# Nanobody mutations against a HEPN domain-containing protein from Gammaproteobacteria

Target sequence: MSEYNLEFAEAMAESSALILRSDSLPDEAQRAALYTALVACEVALKYVLSEAGVSVPKTHDLSRLVNLVSNCSIEREISRGVIKRVPASCVRGIKAADEYSDATLGKLLEAEELGASKFPNEIRYGHTLTHFPASVMQRASVRLISWVKTYAPSVQA

Starting nanobody, numbered sequentially along the chain: QVQLVESGGGLVQAGGSLRLSCAASGITSDITPMAWYRQDPGKQRALVARIGFVGSTIYDDSVKGRFTISRDNAKNTVHLQMNSLKPEDTAVYYCNAYDLLDLKQYWGQGTQVTVSS

Modelled complex:
Amino acid sequence: MSEYNLEFAEAMAESSALILRSDSLPDEAQRAALYTALVACEVALKYVLSEAGVSVPKTHDLSRLVNLVSNCSIEREISRGVIKRVPASCVRGIKAADEYSDATLGKLLEAEELGASKFPNEIRYGHTLTHFPASVMQRASVRLISWVKTYAPSVQA
Amino acid sequence: QVQLVESGGGLVQAGGSLRLSCAASGITSDITPMAWYRQDPGKQRALVARIGFVGSTIYDDSVKGRFTISRDNAKNTVHLQMNSLKPEDTAVYYCNAYDLLDLKQYWGQGTQVTVSS
């Protein structure tokens, strides 16, 4: 049995949402919500790699995990009744937040200057995001998990 | 605009069954946890069953083995199959959705379930 499962990713994404609704101090709530959302993303990416039969690296590097996922293929309905196998790289184009033109999953999970590349240690020890509020990453985690639920059954290396 | 509409409540004899349904509109069901709550007079609403957006389920101990929550994303509905009903299951049952993108909870207007002895 894989140690990675979508129920845990869902729990982490929901925990991020609960933190954002709390009356806790703004900076610590932002950092906690960011950390839990990034854990959700890591678990979801590792889950889909495991379902594809890819050897899952022991890493927290989300850019590396997204790159591995993007090299997989999935089945997608491209028109009514027509299903084709397409690159999973389409995951990079999913928009997490409409109010930020560059808030796509690829940008949020792979960009060196956004907090994802500094996960987990720098986030754990007080580093903060410079571009987006933590709610953007929380939304990204929800959309990534939904994408993974939809496509993990057909994913192949 | 989010709308949750419950149906399937009513009067049933102890030992009987009911199936509650909640039709949702204005939400994206594949990213929205949904639940059934019950409310007794003078009390806060209490969770009966919850289904997450990846299909995980949680049940109150008093209904485990008797109630089953399920969802049909194609019809954007959630169901509560209530078997082996007892008089203490009598309550108003509410459908709940938690939209994880706007961080708001939504409630239906409720449906009465009455279990007679």
């Amino acid at each position: 049995m894989s140690e990675y499962n979508l129920e845990f990713a869902e729990a982490m994404a929901e925990s991020s949402a609960l933190i954002l609704r709390s009356d806790s101090l703004p900076d610590e709530a932002q950092r906690a919500a960011l950390y839990t959302a990034l854990v959700a993303c890591e678990v979801a990416l590792k889950y889909v790699l495991s379902e594809a039969g890819v050897s899952v690296p022991k890493t927290h590097d989300l850019s590396r995990l997204v790159n591995l996922v993007s090299n997989c293929s999935i089945e997608r309905e491209i028109s009514r009744g027509v299903i084709k196998r397409v690159p999973a790289s389409c995951v990079r184009g999913i928009k997490a937040a409409d109010e930020y033109s560059d808030a796509t999953l690829g940008k949020l999970l792979e960009a060196e200057e956004l907090g994802a590349s500094k996960f987990p240690n720098e986030i754990r020890y007080g580093h903060t995001l410079t571009h987006f509020p933590a709610s953007v990453m929380q939304r990204a985690s929800v959309r990534l998990i939904s994408w993974v639920k939809t496509y993990a059954p057909s994913v192949q290396a | 605009q989010v709308q949750l509409v419950e149906s399937g409540g009513g009067l049933v004899q102890a030992g009987g069954s009911l199936r509650l349904s909640c039709a949702a509109s204005g939400i994206t069901s594949d990213i929205t946890p949904m639940a059934w709550y019950r409310q007794d007079p003078g009390k806060q609403r209490a969770l009966v069953a919850r289904i997450g957006f990846v299909g995980s389920t949680i049940y109150d101990d008093s209904v485990k083995g008797r109630f089953t929550i399920s969802r049909d994303n194609a019809k954007n509905t959630v169901h509560l199959q209530m078997n082996s009903l007892k008089p203490e299951d009598t309550a108003v049952y509410y459908c709940n959705a938690y939209d994880l993108l706007d961080l708001k909870q939504y409630w239906g207007q409720g449906t009465q379930v009455t279990v007679s002895s």

All structures and binding effects here were computed, not measured.

## Round 1: Y98F

The nanobody's Tyr98, in CDR3, rested against target Ala17 and Arg21. With phenylalanine there, the modelled interaction got stronger, and this became the working design. Phe98 also reached target Leu18, while nanobody Pro33 met target Glu14. Losing the hydroxyl may have let the ring settle closer to the leucine.

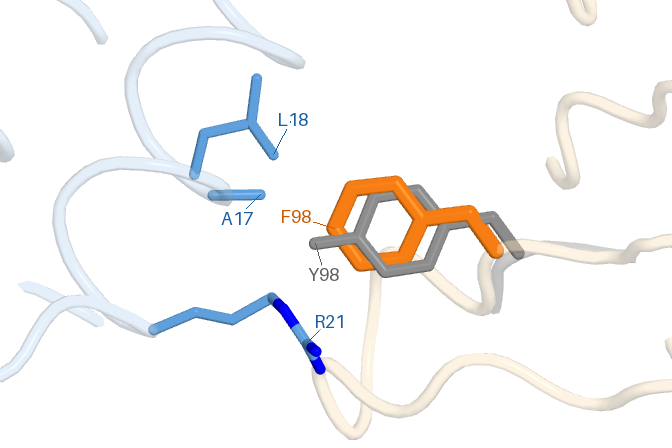
Y98F beside target Ala17, Leu18 and Arg21, with the old side chain gray, the new one orange and target residues blue. In every panel, a dashed line is a polar contact in that particular model; the text goes by what most predictions agree on, which may be fewer bonds.

## Round 2: G52Y

Gly52 in CDR2 only grazed target Glu10 and Glu14. Tyrosine was predicted to weaken binding greatly. It contacted both glutamates and hydrogen-bonded to Glu14, but nanobody Pro33 lost Glu14 and Ser56 lost its hydrogen bond to Glu10. Despite fresh contacts elsewhere, the ring probably crowded its neighbors.

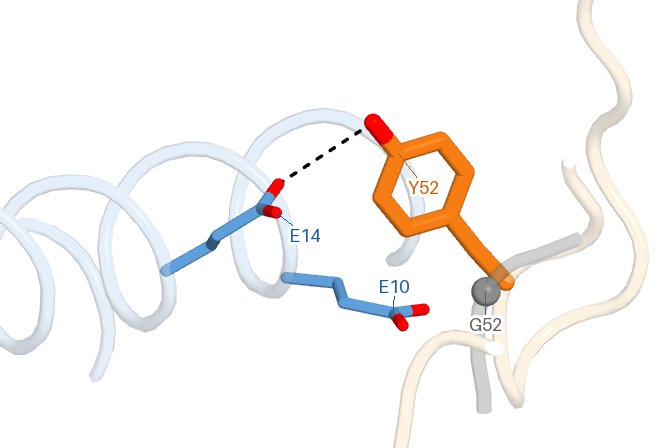
G52Y with target Glu10 and Glu14.

## Round 3: L100Y

Leu100 in CDR3 lay against target Glu14 and Val142, its backbone hydrogen-bonded to Gln138. The tyrosine variant scored far below the working design. It could not be placed reliably on the target, perhaps because the ring was too large for this space.

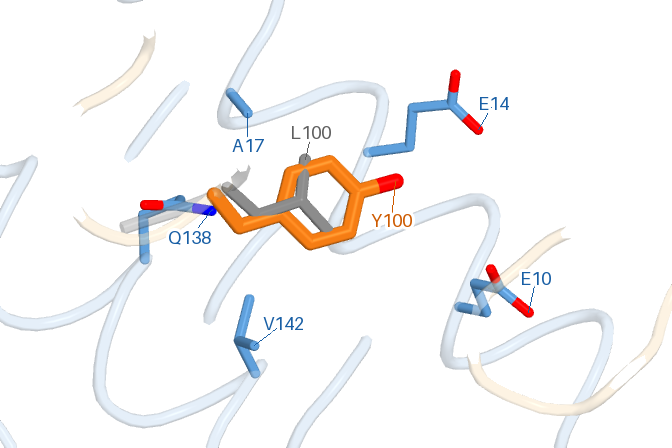
L100Y with target Glu10, Glu14, Ala17, Gln138 and Val142.

## Round 4: S56H

Ser56 in CDR2 touched target Glu7 and hydrogen-bonded to Glu10. Histidine left predicted binding essentially unchanged, and serine stayed. His56 kept the Glu7 contact without the hydrogen bond, suggesting that bond was dispensable.

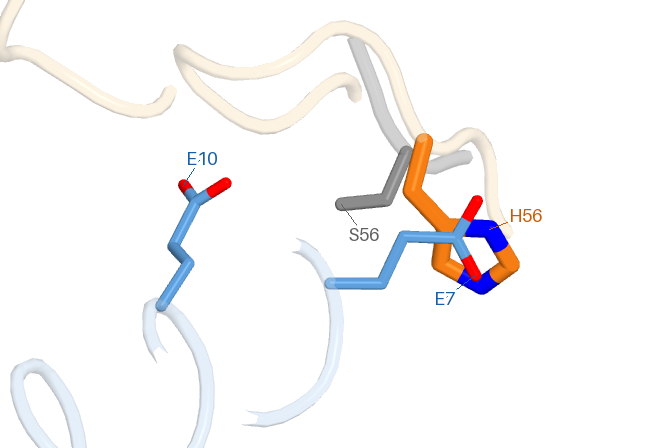
S56H with target Glu7 and Glu10.

## Round 5: I31H+V54I

Ile31 in CDR1 contacted target Val142, and Val54 in CDR2 sat against target Leu6, Glu7 and Glu10. The pair was predicted to strengthen binding and entered the working design. Ile54 traded Glu7 for target Ile145 and Lys149 and added a backbone hydrogen bond to Glu10, while His31 merely brushed Val142. Nanobody Phe53 gained target Glu14, and Leu101 lost target Arg143. Fuller hydrophobic packing at 54 is a plausible cause, though neither mutation was tested alone.

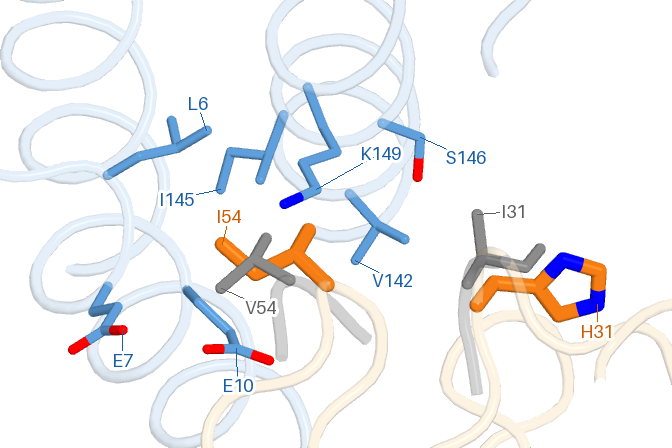
I31H+V54I with target Leu6, Glu7, Glu10, Val142, Ile145, Ser146 and Lys149.

## Round 6: R50I

Arg50 in CDR2 formed a salt bridge with target Glu14. The modelled interaction got much weaker with isoleucine, and no dependable binding position emerged. A short nonpolar side chain presumably could not replace the glutamate's charged partner.

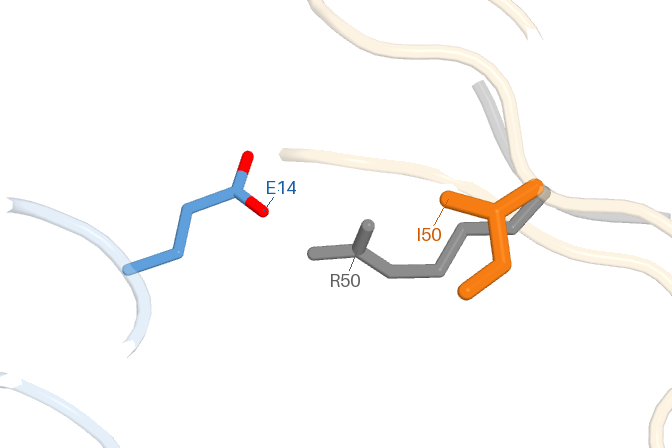
R50I overlaid on the earlier design's pose, beside target Glu14.

## Round 7: I54L

Ile54 nestled against target Leu6, Glu10, Ile145 and Lys149, with a backbone hydrogen bond to Glu10. Its isomer leucine scored below the working design. Leu54 kept those contacts and added a backbone hydrogen bond to Lys149, so the contacts did not explain the loss. Side-chain branching may have mattered.

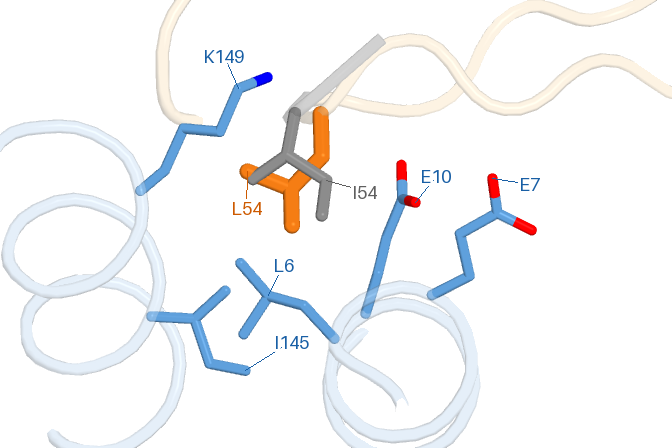
I54L with target Leu6, Glu7, Glu10, Ile145 and Lys149.

## Round 8: F53W+L100P

Phe53 in CDR2 spanned target Glu10, Glu14, Val142 and Ile145, its backbone bonded to Glu10; Leu100 met target Glu14, Val142 and Gln138. Together, the mutations were predicted to weaken binding severely, and the complex's arrangement became uncertain. Tryptophan's bulk, proline's backbone constraint or both could have been responsible.

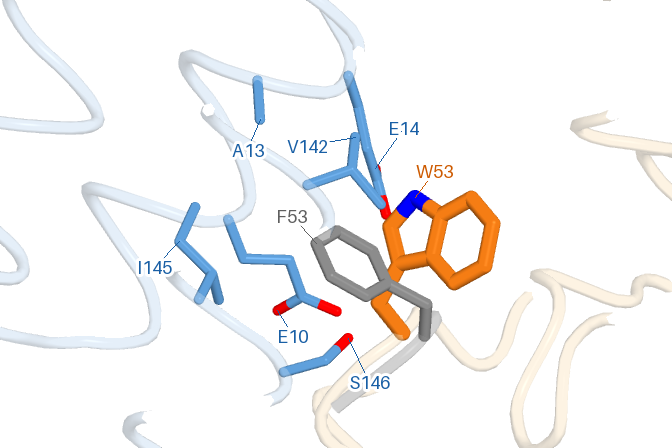
F53W overlaid on the earlier design's pose, with target Glu10, Ala13, Glu14, Val142, Ile145 and Ser146.

## Round 9: F53V+G55N

Phe53 bridged the target's Glu10–Glu14 and Val142–Ile145 stretches, while nearby Gly55 skimmed target Glu10. This variant scored far below the working design. Val53 made only backbone hydrogen bonds, to target Glu10 and Lys149, and Asn55 hardly reached Lys149. Nanobody Asp30 also lost its bond to target Ser146. Losing the ring's packing was a likely cost, but replacing the flexible glycine may have contributed.

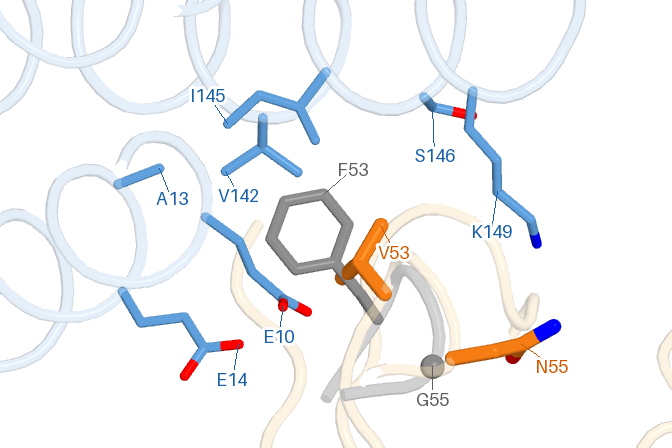
F53V+G55N with target Glu10, Ala13, Glu14, Val142, Ile145, Ser146 and Lys149.

## Round 10: D30L

Asp30 in CDR1 hydrogen-bonded through its backbone to target Ser146. With leucine, the modelled interaction got weaker. That bond survived and nanobody His31 gained contact with target Val142, leaving the decline unexplained by the contacts.

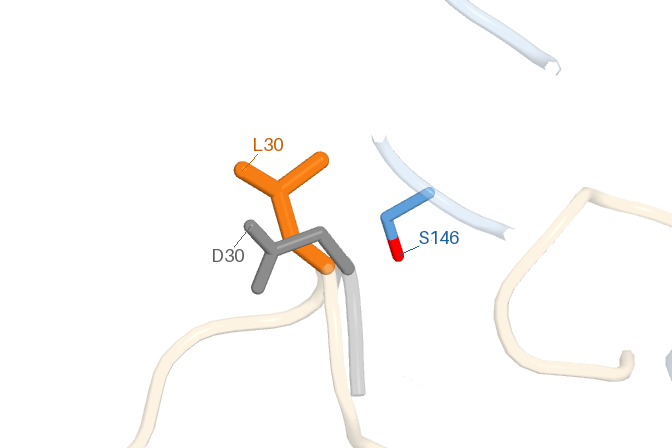
D30L with target Ser146.

## Round 11: R50Y

Arg50, the salt-bridge partner of target Glu14, was changed to tyrosine. This was predicted to weaken binding, though less than isoleucine had. Tyr50 hydrogen-bonded to Glu14, nanobody Phe53 gained contacts with target Ala13 and Glu14, and Asp30 lost target Ser146. A neutral hydrogen bond apparently replaced the charge pair only in part.

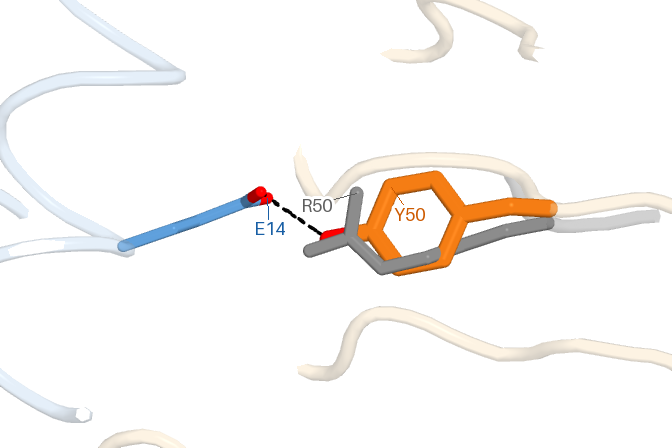
R50Y with target Glu14.

## Round 12: F98D

Phe98 covered target Ala17, Leu18 and Arg21. Aspartate scored about level with the working design, which kept phenylalanine. Asp98 exchanged the packing for a salt bridge with Arg21, and the two kinds of contact seemed comparably useful.

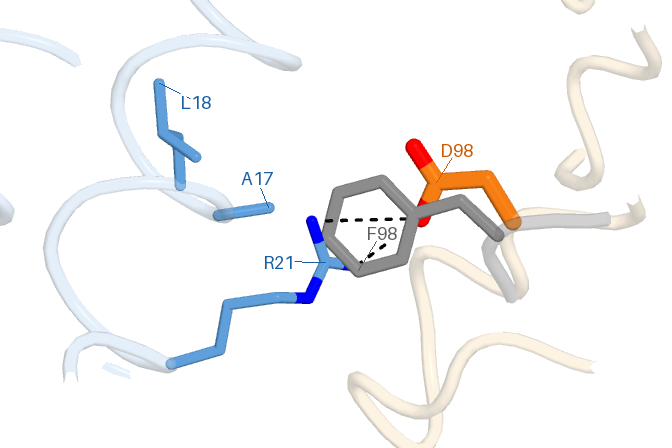
F98D with target Ala17, Leu18 and Arg21.

## Round 13: F53L+L103M

Phe53 lay across target Glu10, Glu14, Val142 and Ile145, and Leu103 in CDR3 touched target Ala17 and Leu20. The modelled interaction got far weaker, with no trustworthy placement. Both replacements were hydrophobic, so shape may have been the problem at either site.

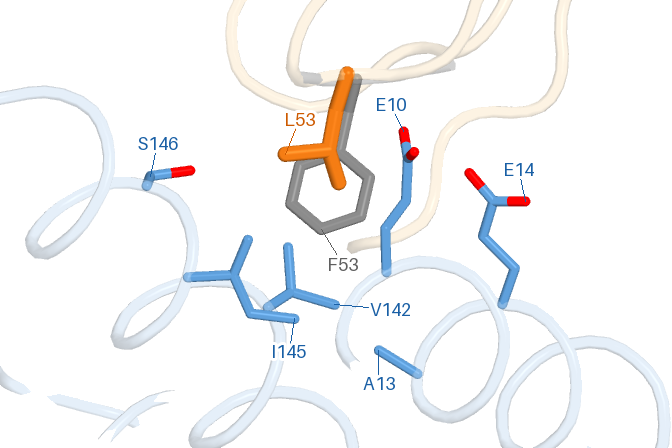
F53L with target Glu10, Ala13, Glu14, Val142, Ile145 and Ser146.

## Round 14: P33S+Q105E

Pro33 in CDR1 leaned on target Glu14, while Gln105 in CDR3 made marginal contact with target Arg21. Predicted binding held about steady, and the pair was not adopted. Ser33 and nanobody Phe53 both eased away from Glu14, and Glu105 remained at the fringe of Arg21. The lost packing may have been minor, or offset by the added charge.

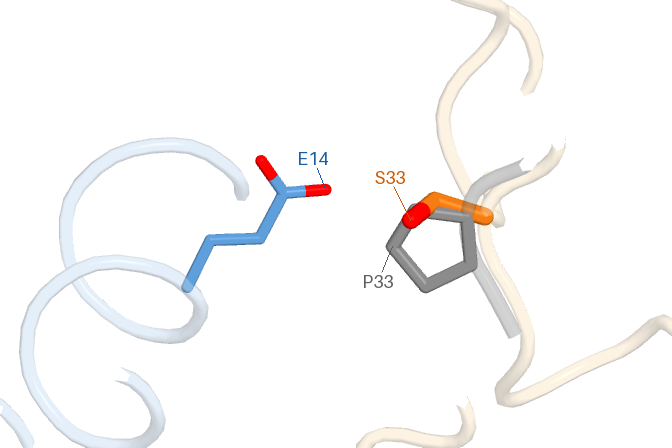
P33S with target Glu14.

## Round 15: F53M+L101P

Phe53 contacted target Glu10, Glu14, Val142 and Ile145; Leu101 in CDR3 rested on target Arg139 and Val142. The variant scored far below the working design and could not be positioned with confidence. Methionine may have filled the ring's space poorly, or proline may have distorted CDR3.

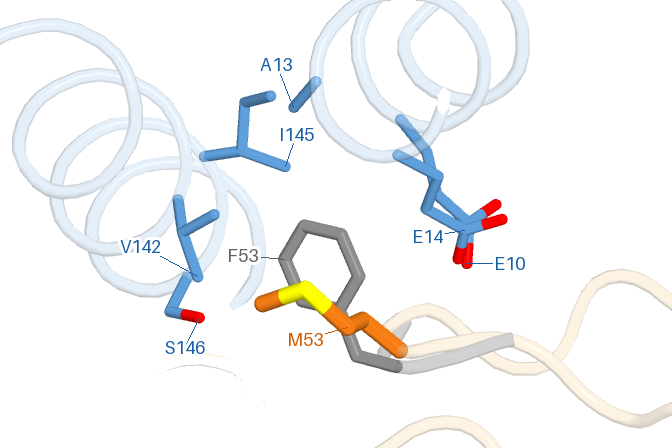
F53M overlaid on the earlier design's pose, with target Glu10, Ala13, Glu14, Val142, Ile145 and Ser146.

## Round 16: I54R

Ile54 sat among target Leu6, Glu10, Ile145 and Lys149. Arginine was predicted to weaken binding sharply, leaving the binding geometry unresolved. A long, positive side chain probably suited neither the hydrophobic residues nor the neighboring lysine.

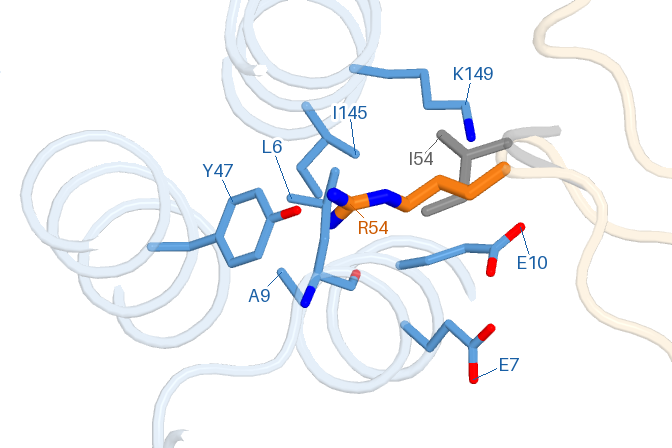
I54R overlaid on the earlier design's pose, with target Leu6, Glu7, Ala9, Glu10, Tyr47, Ile145 and Lys149.

## Round 17: P33F+L101G

Pro33 touched target Glu14, and Leu101 touched target Arg139 and Val142. With both replaced, the modelled interaction got much weaker. Phe33 reached target Glu10 as well as Glu14, but nanobody Phe53 lost Glu14, and Gly101 retained only a trace of contact with Arg139. Crowding at 33 and lost packing at 101 were both plausible causes.

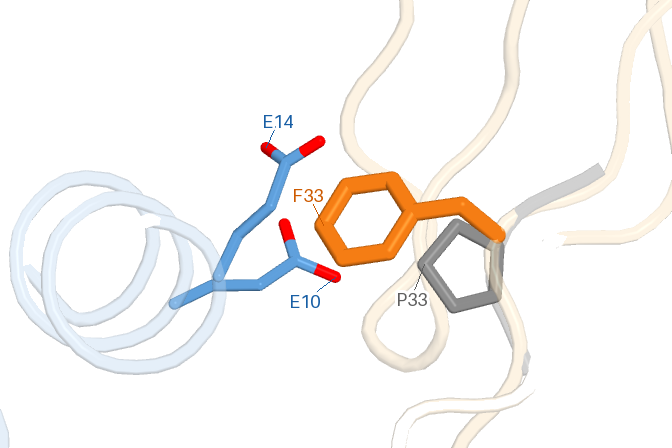
P33F with target Glu10 and Glu14.

## Round 18: I58N+Q105E

Ile58 in CDR2 had no consistent target contact, and Gln105 just brushed target Arg21. The pair scored above the working design and was kept. Asn58 stayed clear of the target and Glu105 remained marginal, so the contacts offered no explanation. Charge attraction to Arg21 was possible, but Q105E had brought no net gain alongside P33S, and neither mutation was isolated.

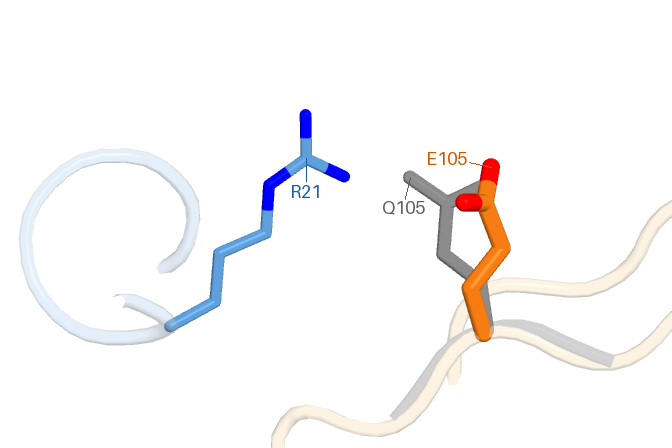
Q105E with target Arg21.

## The final design

The best design carried I31H+V54I+I58N+Y98F+Q105E. It scored far above the starting nanobody, and its interface was predicted with confidence.

Final sequence: QVQLVESGGGLVQAGGSLRLSCAASGITSDHTPMAWYRQDPGKQRALVARIGFIGSTNYDDSVKGRFTISRDNAKNTVHLQMNSLKPEDTAVYYCNAFDLLDLKEYWGQGTQVTVSS

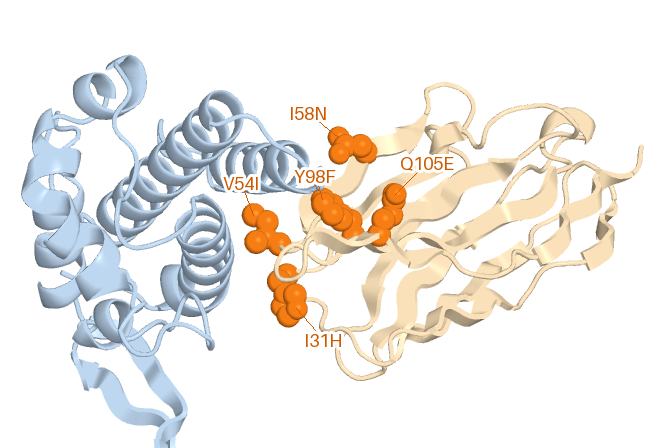
The final complex, with the target pale blue, the nanobody pale orange and side chains differing from the start as orange spheres.

## What the target wants

The predictions favored a nanobody spanning the target's helical stretches Leu6–Arg21 and Gln138–Lys149. In CDR2, they favored arginine at 50 to pair with target Glu14, glycine at 52, and isoleucine at 54 against target Leu6, Ile145 and Lys149. Phenylalanine at 53 looked central: every variant replacing it scored far lower, although each carried a second mutation.

In CDR3, the favored design kept leucines at 100 and 101 around target Val142, and at 103 against Ala17 and Leu20, though 101 and 103 were never changed alone. Position 98 accepted either phenylalanine for packing or aspartate for target Arg21, and position 56 tolerated histidine.

The predictions argued against tyrosine at 52 or 100, an uncharged residue at 50, leucine or arginine at 54, and leucine in place of Asp30. Proline or glycine within the CDR3 leucine pair appeared only in poorly scoring combinations. Added contacts alone did not reliably signal stronger predicted binding.